Shaping a minibinder for a CdiI immunity protein domain

The surface this binder covers is a largely helical patch where phenylalanines and a valine sit among acidic and polar side chains, with loops along its edges. It belongs to a CdiI immunity protein domain-containing protein from Gimesia aquarii. All structures here are computed, and all binding effects are predicted from those models, not measured.

The target sequence: MSDDHRDDDDGMEESDPFLFGLFEHLFDDDYPLSEEVIQFRKDFTVKQLGDYLAEYKHYDRYVGEEAIHKWIMDKYSWLPHQIKELSWGELDFILRDNEINEAVQFGHDKYKSD

The starting 72-residue minibinder: SSLPQRIFDEVAAYFRDFADKNPGPDAPAKVRQLGRQAIKYYLKKYPPDKAAAIRVGVKFAVFQVVKEIRKR

Here is the predicted structure of the unmutated complex.
């Protein structure tokens, strides 16, 4: 019975990386997660966002993180080496954009709907 | 590789194999149920400080495999 204190929150719908936000600060529950968990969540979220963005923008040669880089290059005219130097905080700031929100909603509507 | 990545890789392979052998409109729900069972299994095998890695690894594997099923 001890594992039933999780009620109807089995976490499967909460497993969607976009429910945590793209780069939500992982200290919402007042304790830090390990660096390896934080990094894994960041990498997976970036990959999933990039996949949605590639479909939303109809990129045929860019998926995952590369799709995000393509979007940044198209919008801000940056060179690839400038993008590679971005910190996670800088990337999070750049991705606060209506088109990114639209790509996330597109992916949710297509793949997450029951 | 990191613990959550290793758990993700292990259970995603298992979930994909299950989905290949048990196709149908209820495959996403069955994969989610396998995810709940996998979390219980790993939580018994690891110390409590690994719980976050287990939950994240398994939950993201479920997400990935369900998305793969729905793309087909």
């Amino acid at each position: 019975m001890s594992d039933d204190h999780r009620d109807d929150d089995d976490g499967m719908e909460e497993s969607d990386p976009f429910l945590f936000g793209l780069f939500e600060h992982l200290f919402d529950d007042d304790y830090p997660l390990s660096e390896e968990v934080i990094q894994f969540r960041k990498d997976f979220t970036v990959k999933q966002l990039g996949d949605y963005l590639a479909e939303y923008k109809h990129y045929d040669r860019y998926v995952g993180e590369e799709a995000i880089h393509k979007w940044i290059m198209d919008k801000y005219s940056w060179l690839p080496h400038q993008i590679k130097e971005l910190s996670w905080g800088e990337l999070d700031f750049i991705l606060r954009d209506n088109e990114i929100n639209e790509a996330v909603q597109f992916g949710h509507d297509k793949y997450k709907s029951d | 590789s990191s613990l959550p990545q290793r758990i993700f890789d292990e259970v995603a392979a298992y979930f994909r194999d299950f989905a290949d052998k048990n196709p149908g409109p209820d495959a996403p729900a069955k994969v989610r149920q396998l995810g709940r069972q996998a979390i219980k299994y790993y939580l018994k095998k690891y110390p409590p400080d690994k719980a976050a890695a287990i939950r994240v690894g398994v939950k993201f594997a479920v997400f990935q495999v369900v998305k793969e099923i729905r793309k087909r």

Initially, Pro4, Gln5 and Phe8 of the binder's first helix gather around target Phe40. The second helix reaches target Asp10 and Met12, while the third runs past target Phe40, Phe44 and Gln48 to Tyr111. Every substitution is in the binder, and each mutant is compared with its parent, the best design up to that point.

G57V+K67E, both in the third helix, scores far below the parent. Binder Gly57 only grazes target Phe40, while Lys67 hydrogen-bonds to target Gln48 and rests against Tyr111. The mutant cannot be placed reliably. Valine may crowd a tight spot, or glutamate may be repelled by nearby target Asp51, but the effects cannot be separated.

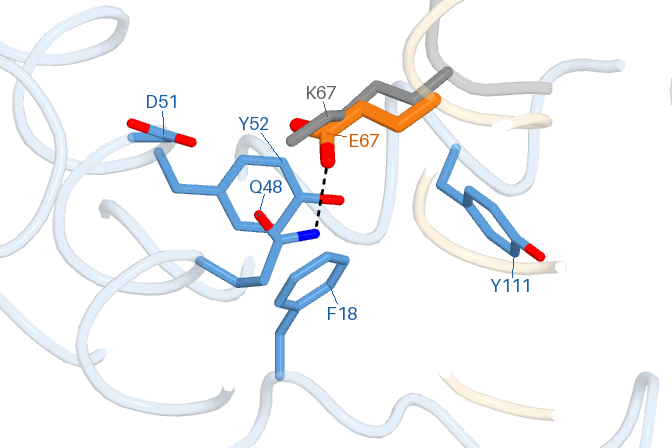
K67E beside target Gln48, Asp51 and Tyr111, with the old side chain gray, the new one orange and target residues blue. Here and below, any dashes link polar atoms that lie close in one sampled model; the text follows the consensus of the predictions, so the two can differ.

F8Y+V56F ranks about level with the parent and is not kept. In the first helix, Tyr8 touches target Phe40 and Phe44 just as phenylalanine does. In the third, Phe56 adds target Leu33 and Val37 to valine's contacts, while binder Arg70 loses a hydrogen bond to the backbone of target Ser113. The wider packing brings no net gain in this pairing.

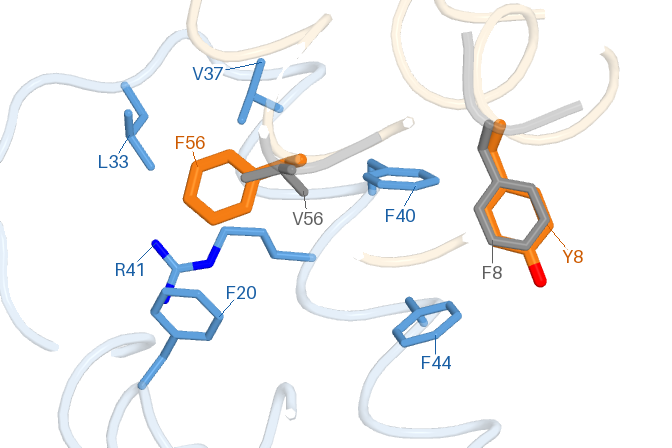
F8Y+V56F with target Leu33, Val37, Phe40, Arg41 and Phe44.

With P4F, predicted affinity falls sharply. Pro4, at the start of the binder's first helix, nestles against target Glu36, Val37 and Phe40. The mutant has no dependable binding pose, so it is only an inference that a bulky aromatic ring fits poorly in place of compact, rigid proline.

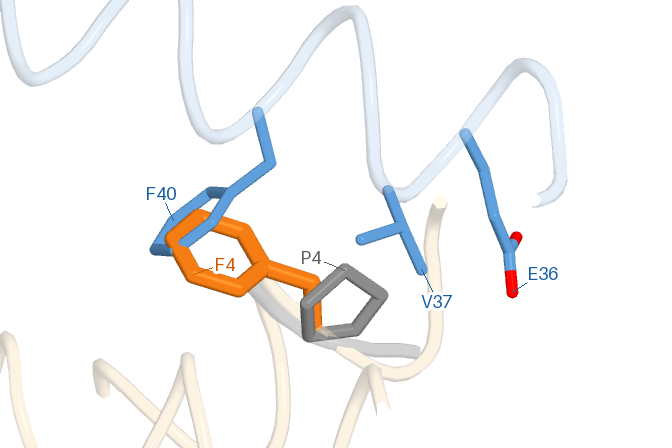
P4F laid onto the parent's pose, near target Glu36, Val37 and Phe40.

K59A is expected to enhance affinity, and this mutant becomes the parent. Lys59, in the third helix, lies against target Gly11, Met12 and Ser15, whereas Ala59 meets target Phe27. The whole binder shifts: its second helix leaves target Met12, its Ala51 and Arg55 reach target Tyr31, and its Val56 also finds target Phe27. The gain may come from this new seating against aromatic residues more than from alanine itself.

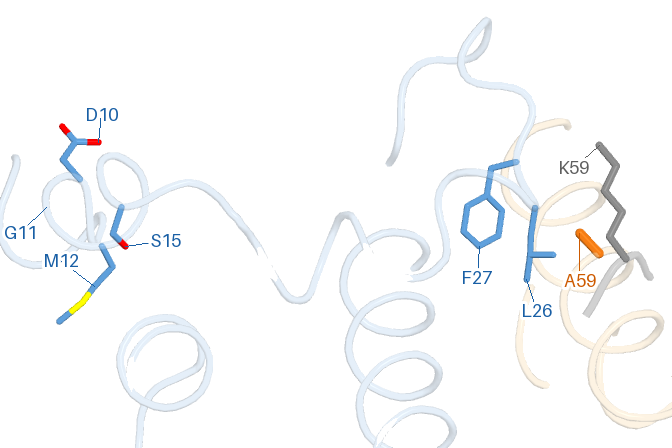
K59A with target Gly11, Met12, Ser15 and Phe27.

R55K+Q64L underperforms in silico. Both substitutions remove hydrogen bonds from the third helix: Lys55 still touches target Tyr31 but lacks arginine's bond to it, and nonpolar Leu64 only brushes target Gln48, glutamine's bonding partner. Binder Arg70 also loses its bond to the backbone of target Tyr111. These losses plausibly add up, though neither substitution can be singled out.

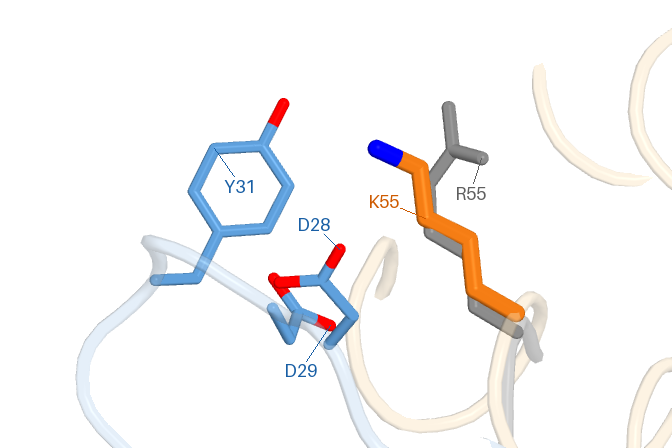
R55K near target Asp28, Asp29 and Tyr31.

F63V+K67Y leaves predicted affinity about unchanged, so the parent stays. Binder Phe63 lies among target Phe23, Leu26, Phe44, Gln48 and Tyr52, of which the smaller valine retains only Phe44. One turn along, Tyr67 exchanges lysine's hydrogen bond to target Gln48 and salt bridge to Asp51 for packing against target Asp51 and Tyr52, while still touching Tyr111. A ring gained at one position may offset a ring lost at the other.

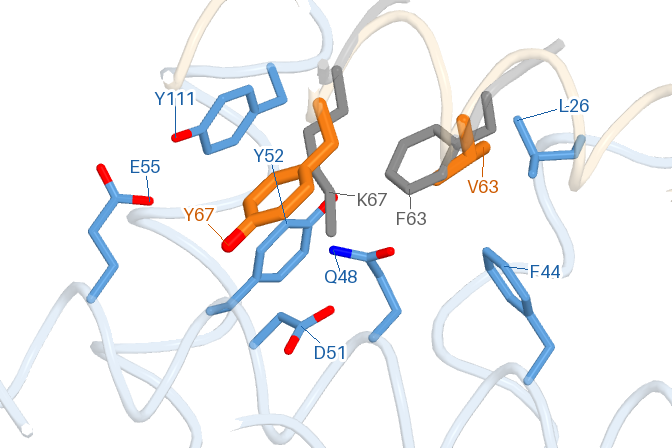
F63V+K67Y with target Leu26, Phe44, Gln48, Asp51, Tyr52 and Tyr111.

V56Y+R70K scores above the parent, and both substitutions are carried forward. Binder Tyr56 keeps valine's contacts with target Phe27, Val37 and Phe40, extends to Leu33 and Arg41, and hydrogen-bonds to that arginine. Near the end of the same helix, Lys70 stays against target Tyr111 but gives up arginine's hydrogen bonds. Tyrosine, offering both a broad ring and a polar tip, looks like the contributor, but this pair alone cannot establish that.

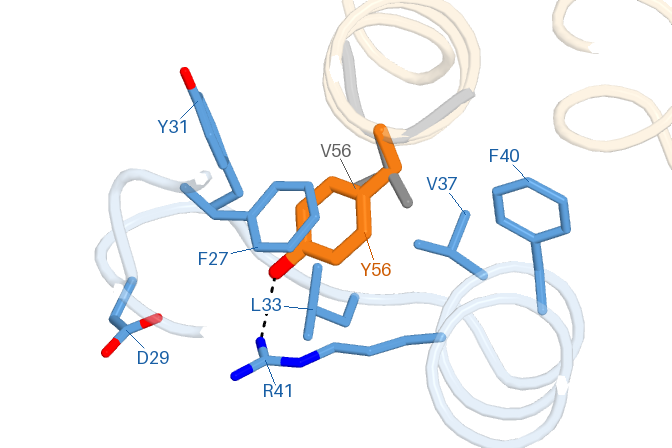
V56Y among target Phe27, Leu33, Val37, Phe40 and Arg41.

K67N ranks worse. Binder Lys67 hydrogen-bonds to target Gln48, pairs with Asp51 and lies along Tyr111, while the shorter, neutral asparagine bonds to target Tyr52 instead. Binder Gln64 also switches its hydrogen bond from target Gln48 to Lys47. The new bonds apparently do not make up for lysine's reach and charge.

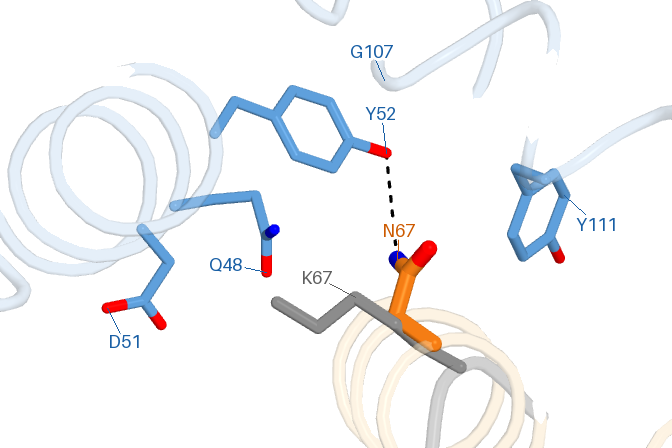
K67N beside target Gln48, Asp51, Tyr52 and Tyr111.

P4Q+R55K is expected to reduce affinity greatly. In the parent, binder Pro4 sits against target Glu36, Val37 and Phe40, and binder Arg55 bonds to target Tyr31; the mutant's placement is too uncertain to read. Since P4F also unsettles the pose and the earlier mutant with R55K does not, losing proline is the likelier cause.

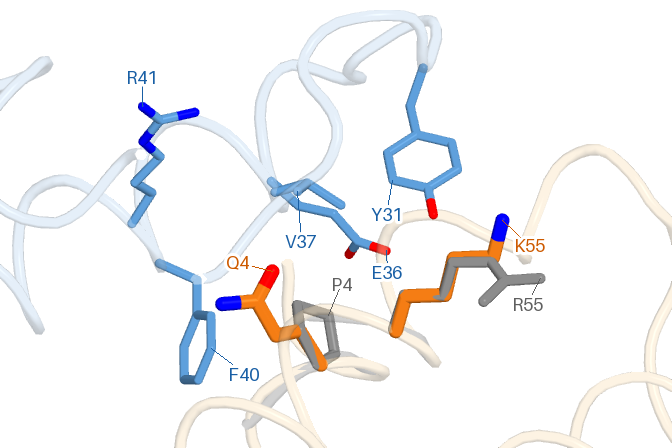
P4Q+R55K laid onto the parent's pose, with target Tyr31, Glu36, Val37 and Phe40.

Y56N scores below the parent. Binder Asn56 still hydrogen-bonds to target Arg41 and touches Val37 and Phe40, but no longer reaches Phe27 or Leu33, and binder Arg55 lets go of target Tyr31. Because the bond to Arg41 survives, this single substitution suggests that tyrosine's value depends on its ring as well.

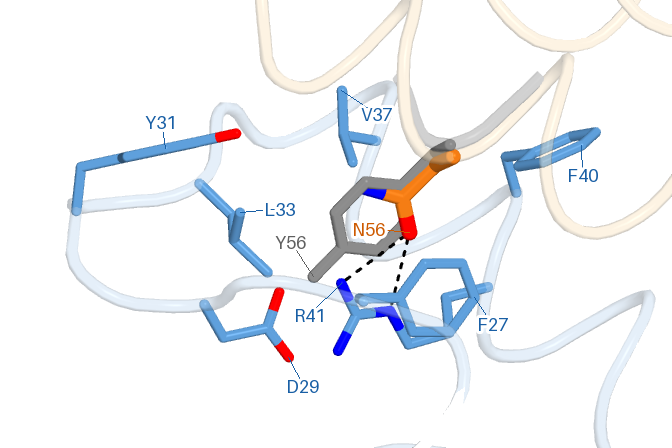
Y56N with target Phe27, Leu33, Val37, Phe40 and Arg41.

Predicted affinity falls steeply with R32Y+R55I. In the second helix, Arg32 touches target Ser113, whereas Tyr32 meets target Leu22 and Phe23 and bonds to the Leu22 backbone. Binder Ile55 rests against target Phe27 and Tyr31 without arginine's hydrogen bond. Meanwhile, binder Phe63 loses target Phe23 and Leu26, so the new contacts may come at the expense of more useful central packing.

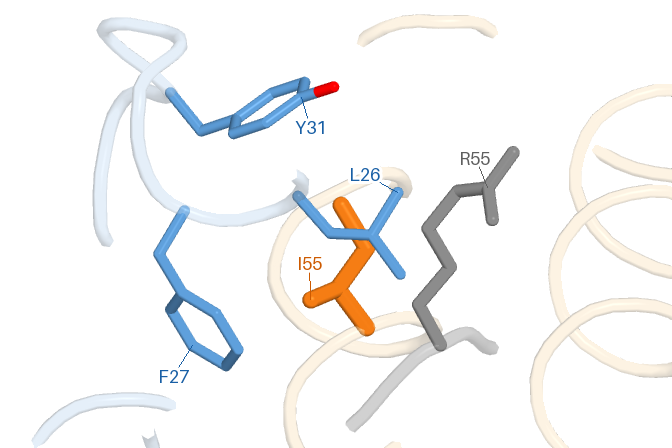
R55I near target Leu26, Phe27 and Tyr31.

K70E ranks far worse than the parent. Both lysine and glutamate lean on target Tyr111, so the contacts do not explain the drop. Charge may: the target is acidic overall, and its Asp114 lies near this end of the binder.

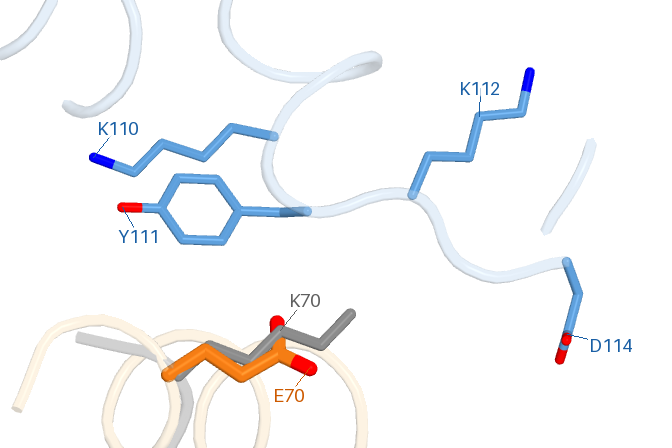
K70E beside target Lys110, Tyr111, Lys112 and Asp114.

F60A+K67R underperforms the parent in silico. Binder Phe60, midway along the third helix, touches target Leu26, Phe27, Phe40, Arg41 and Phe44; alanine keeps only Phe40 and Phe44. Binder Arg67 adds a salt bridge to target Glu55 but drops the hydrogen bond to Gln48, and binder Ala59 loses target Phe27. Either the thinner packing or the altered polar contacts could be responsible.

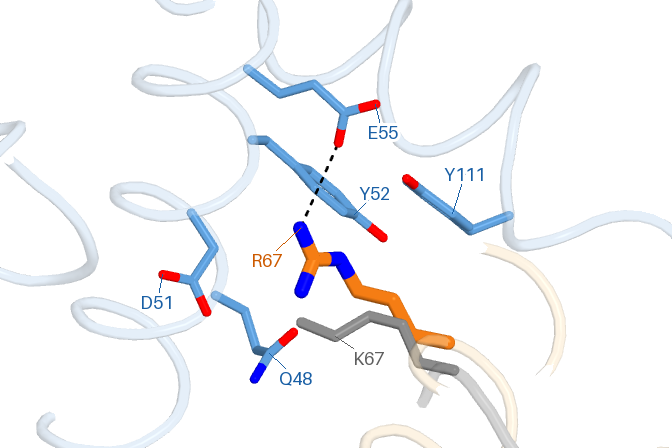
K67R with target Gln48, Asp51, Glu55 and Tyr111.

A52K scores far below the parent. Binder Ala52, early in the third helix, touches target Tyr31, and lysine adds target Leu33. However, binder Arg55 loses target Tyr31 and binder Ala59 loses target Phe27. The long side chain may push this end of the helix off the target's loop without supplying a salt bridge in return.

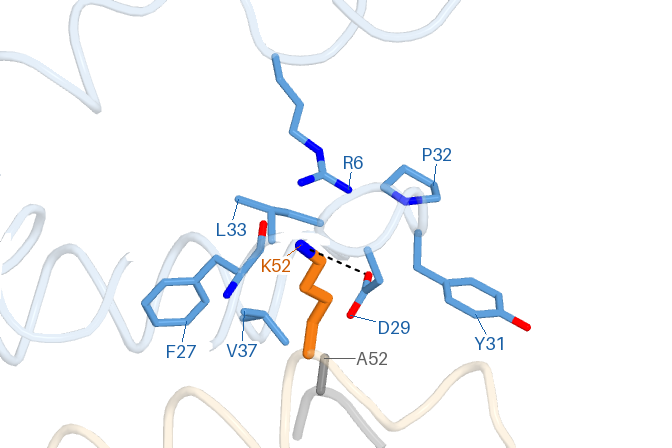
A52K near target Phe27, Tyr31 and Leu33.

With A59K+F60A, predicted affinity rises, and the mutant becomes the parent. Binder Lys59 trades alanine's contact with target Phe27 for a salt bridge to Asp28. Binder Ala60 gives up target Leu26 and Arg41 but keeps Phe27, Phe40 and Phe44. Binder Tyr56 gains a hydrogen bond to the target Asp28 backbone, and binder Arg32 pairs with target Asp114, although binder Ala52 and Arg55 leave target Tyr31.

Context matters here, because removing Lys59 helps in the starting design and F60A fares poorly alongside K67R. Perhaps the shifted pose and a smaller neighbor together let lysine reach the target's acidic loop, but neither substitution earns the credit alone.

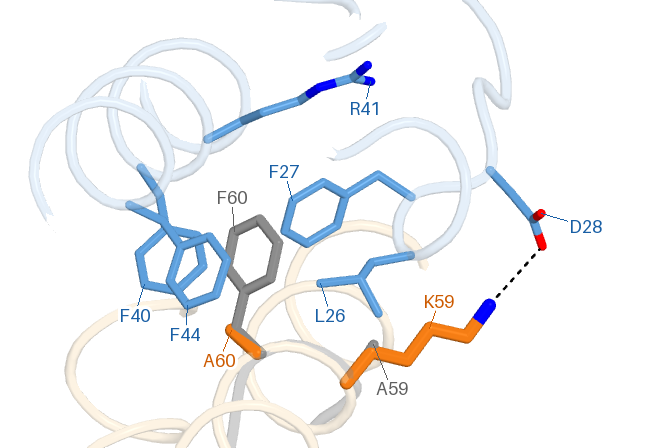
A59K+F60A with target Phe27, Asp28, Phe40 and Phe44.

Q5F ranks about the same as the parent and is not carried forward. Glutamine and phenylalanine at this first-helix position both touch only target Phe40, so the added ring seems to find nothing more to engage.

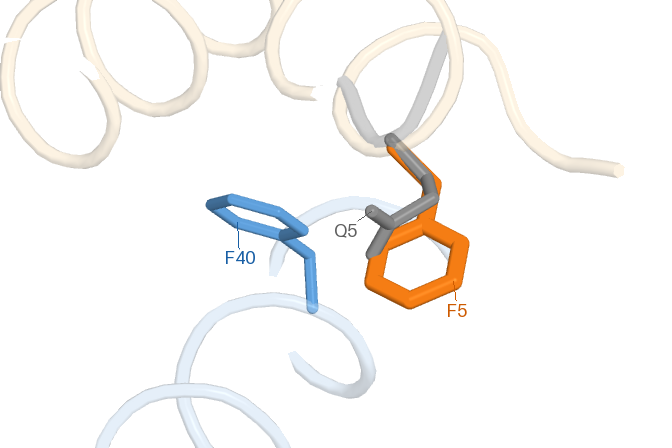
Q5F beside target Phe40.

F8L is expected to reduce affinity substantially. Binder Leu8 touches target Phe40 as phenylalanine does, so the local contact does not explain the result. Farther away, binder Tyr56 loses target Asp28 and binder Arg32 loses its salt bridge to target Asp114. An aromatic ring may help set the binder's angle, which would fit the earlier tolerance of tyrosine here.

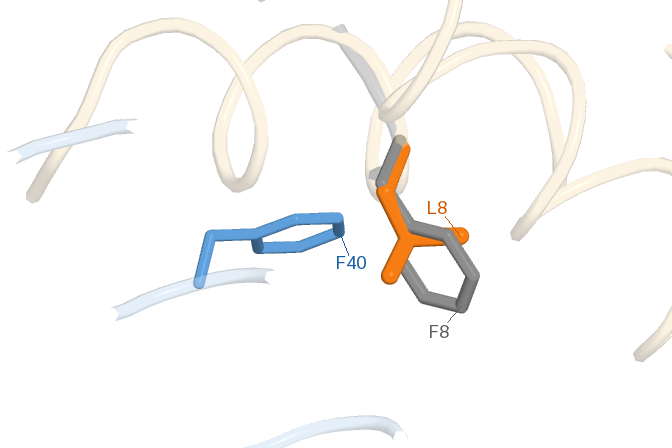
F8L beside target Phe40, with the parent laid onto the mutant's pose.

The best design overall is the one produced by A59K+F60A, and it ranks far better than the start. Because position 59 has returned to lysine, its net change is V56Y+F60A+R70K.

Its sequence: SSLPQRIFDEVAAYFRDFADKNPGPDAPAKVRQLGRQAIKYYLKKYPPDKAAAIRYGVKAAVFQVVKEIKKR

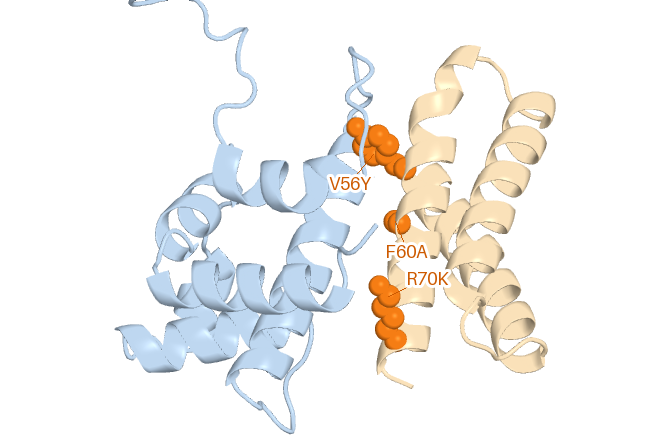
The final complex, with the target pale blue, the binder pale orange and the side chains that differ from the start as orange spheres.

The predictions favor a binder that covers target Phe27, Phe40 and Phe44 with well-fitted side chains and meets the surrounding acidic residues with positive charge. In the first helix, that means proline at position 4 and an aromatic ring at 8, while position 5 is more forgiving. In the third, they favor a small residue at 52 and tyrosine at 56, spanning the hydrophobic patch and bonding to target Asp28 and Arg41. Alanine at 60 is favored together with lysine at 59, which pairs with target Asp28.

Farther along, the favored arrangement keeps binder Phe63 against target Phe23, Leu26 and Phe44, binder Gln64 bonded to target Gln48, and lysines at 67 and 70 against target Tyr111, with Lys67 also pairing with target Asp51. Valine at 63 with tyrosine at 67 is a comparable alternative in the one parent where it appears. The predictions argue against replacing binder Pro4, shrinking Tyr56 or Lys67 to asparagine, putting negative charge near the binder's C-terminus, and adding bulk at the rim that displaces existing contacts.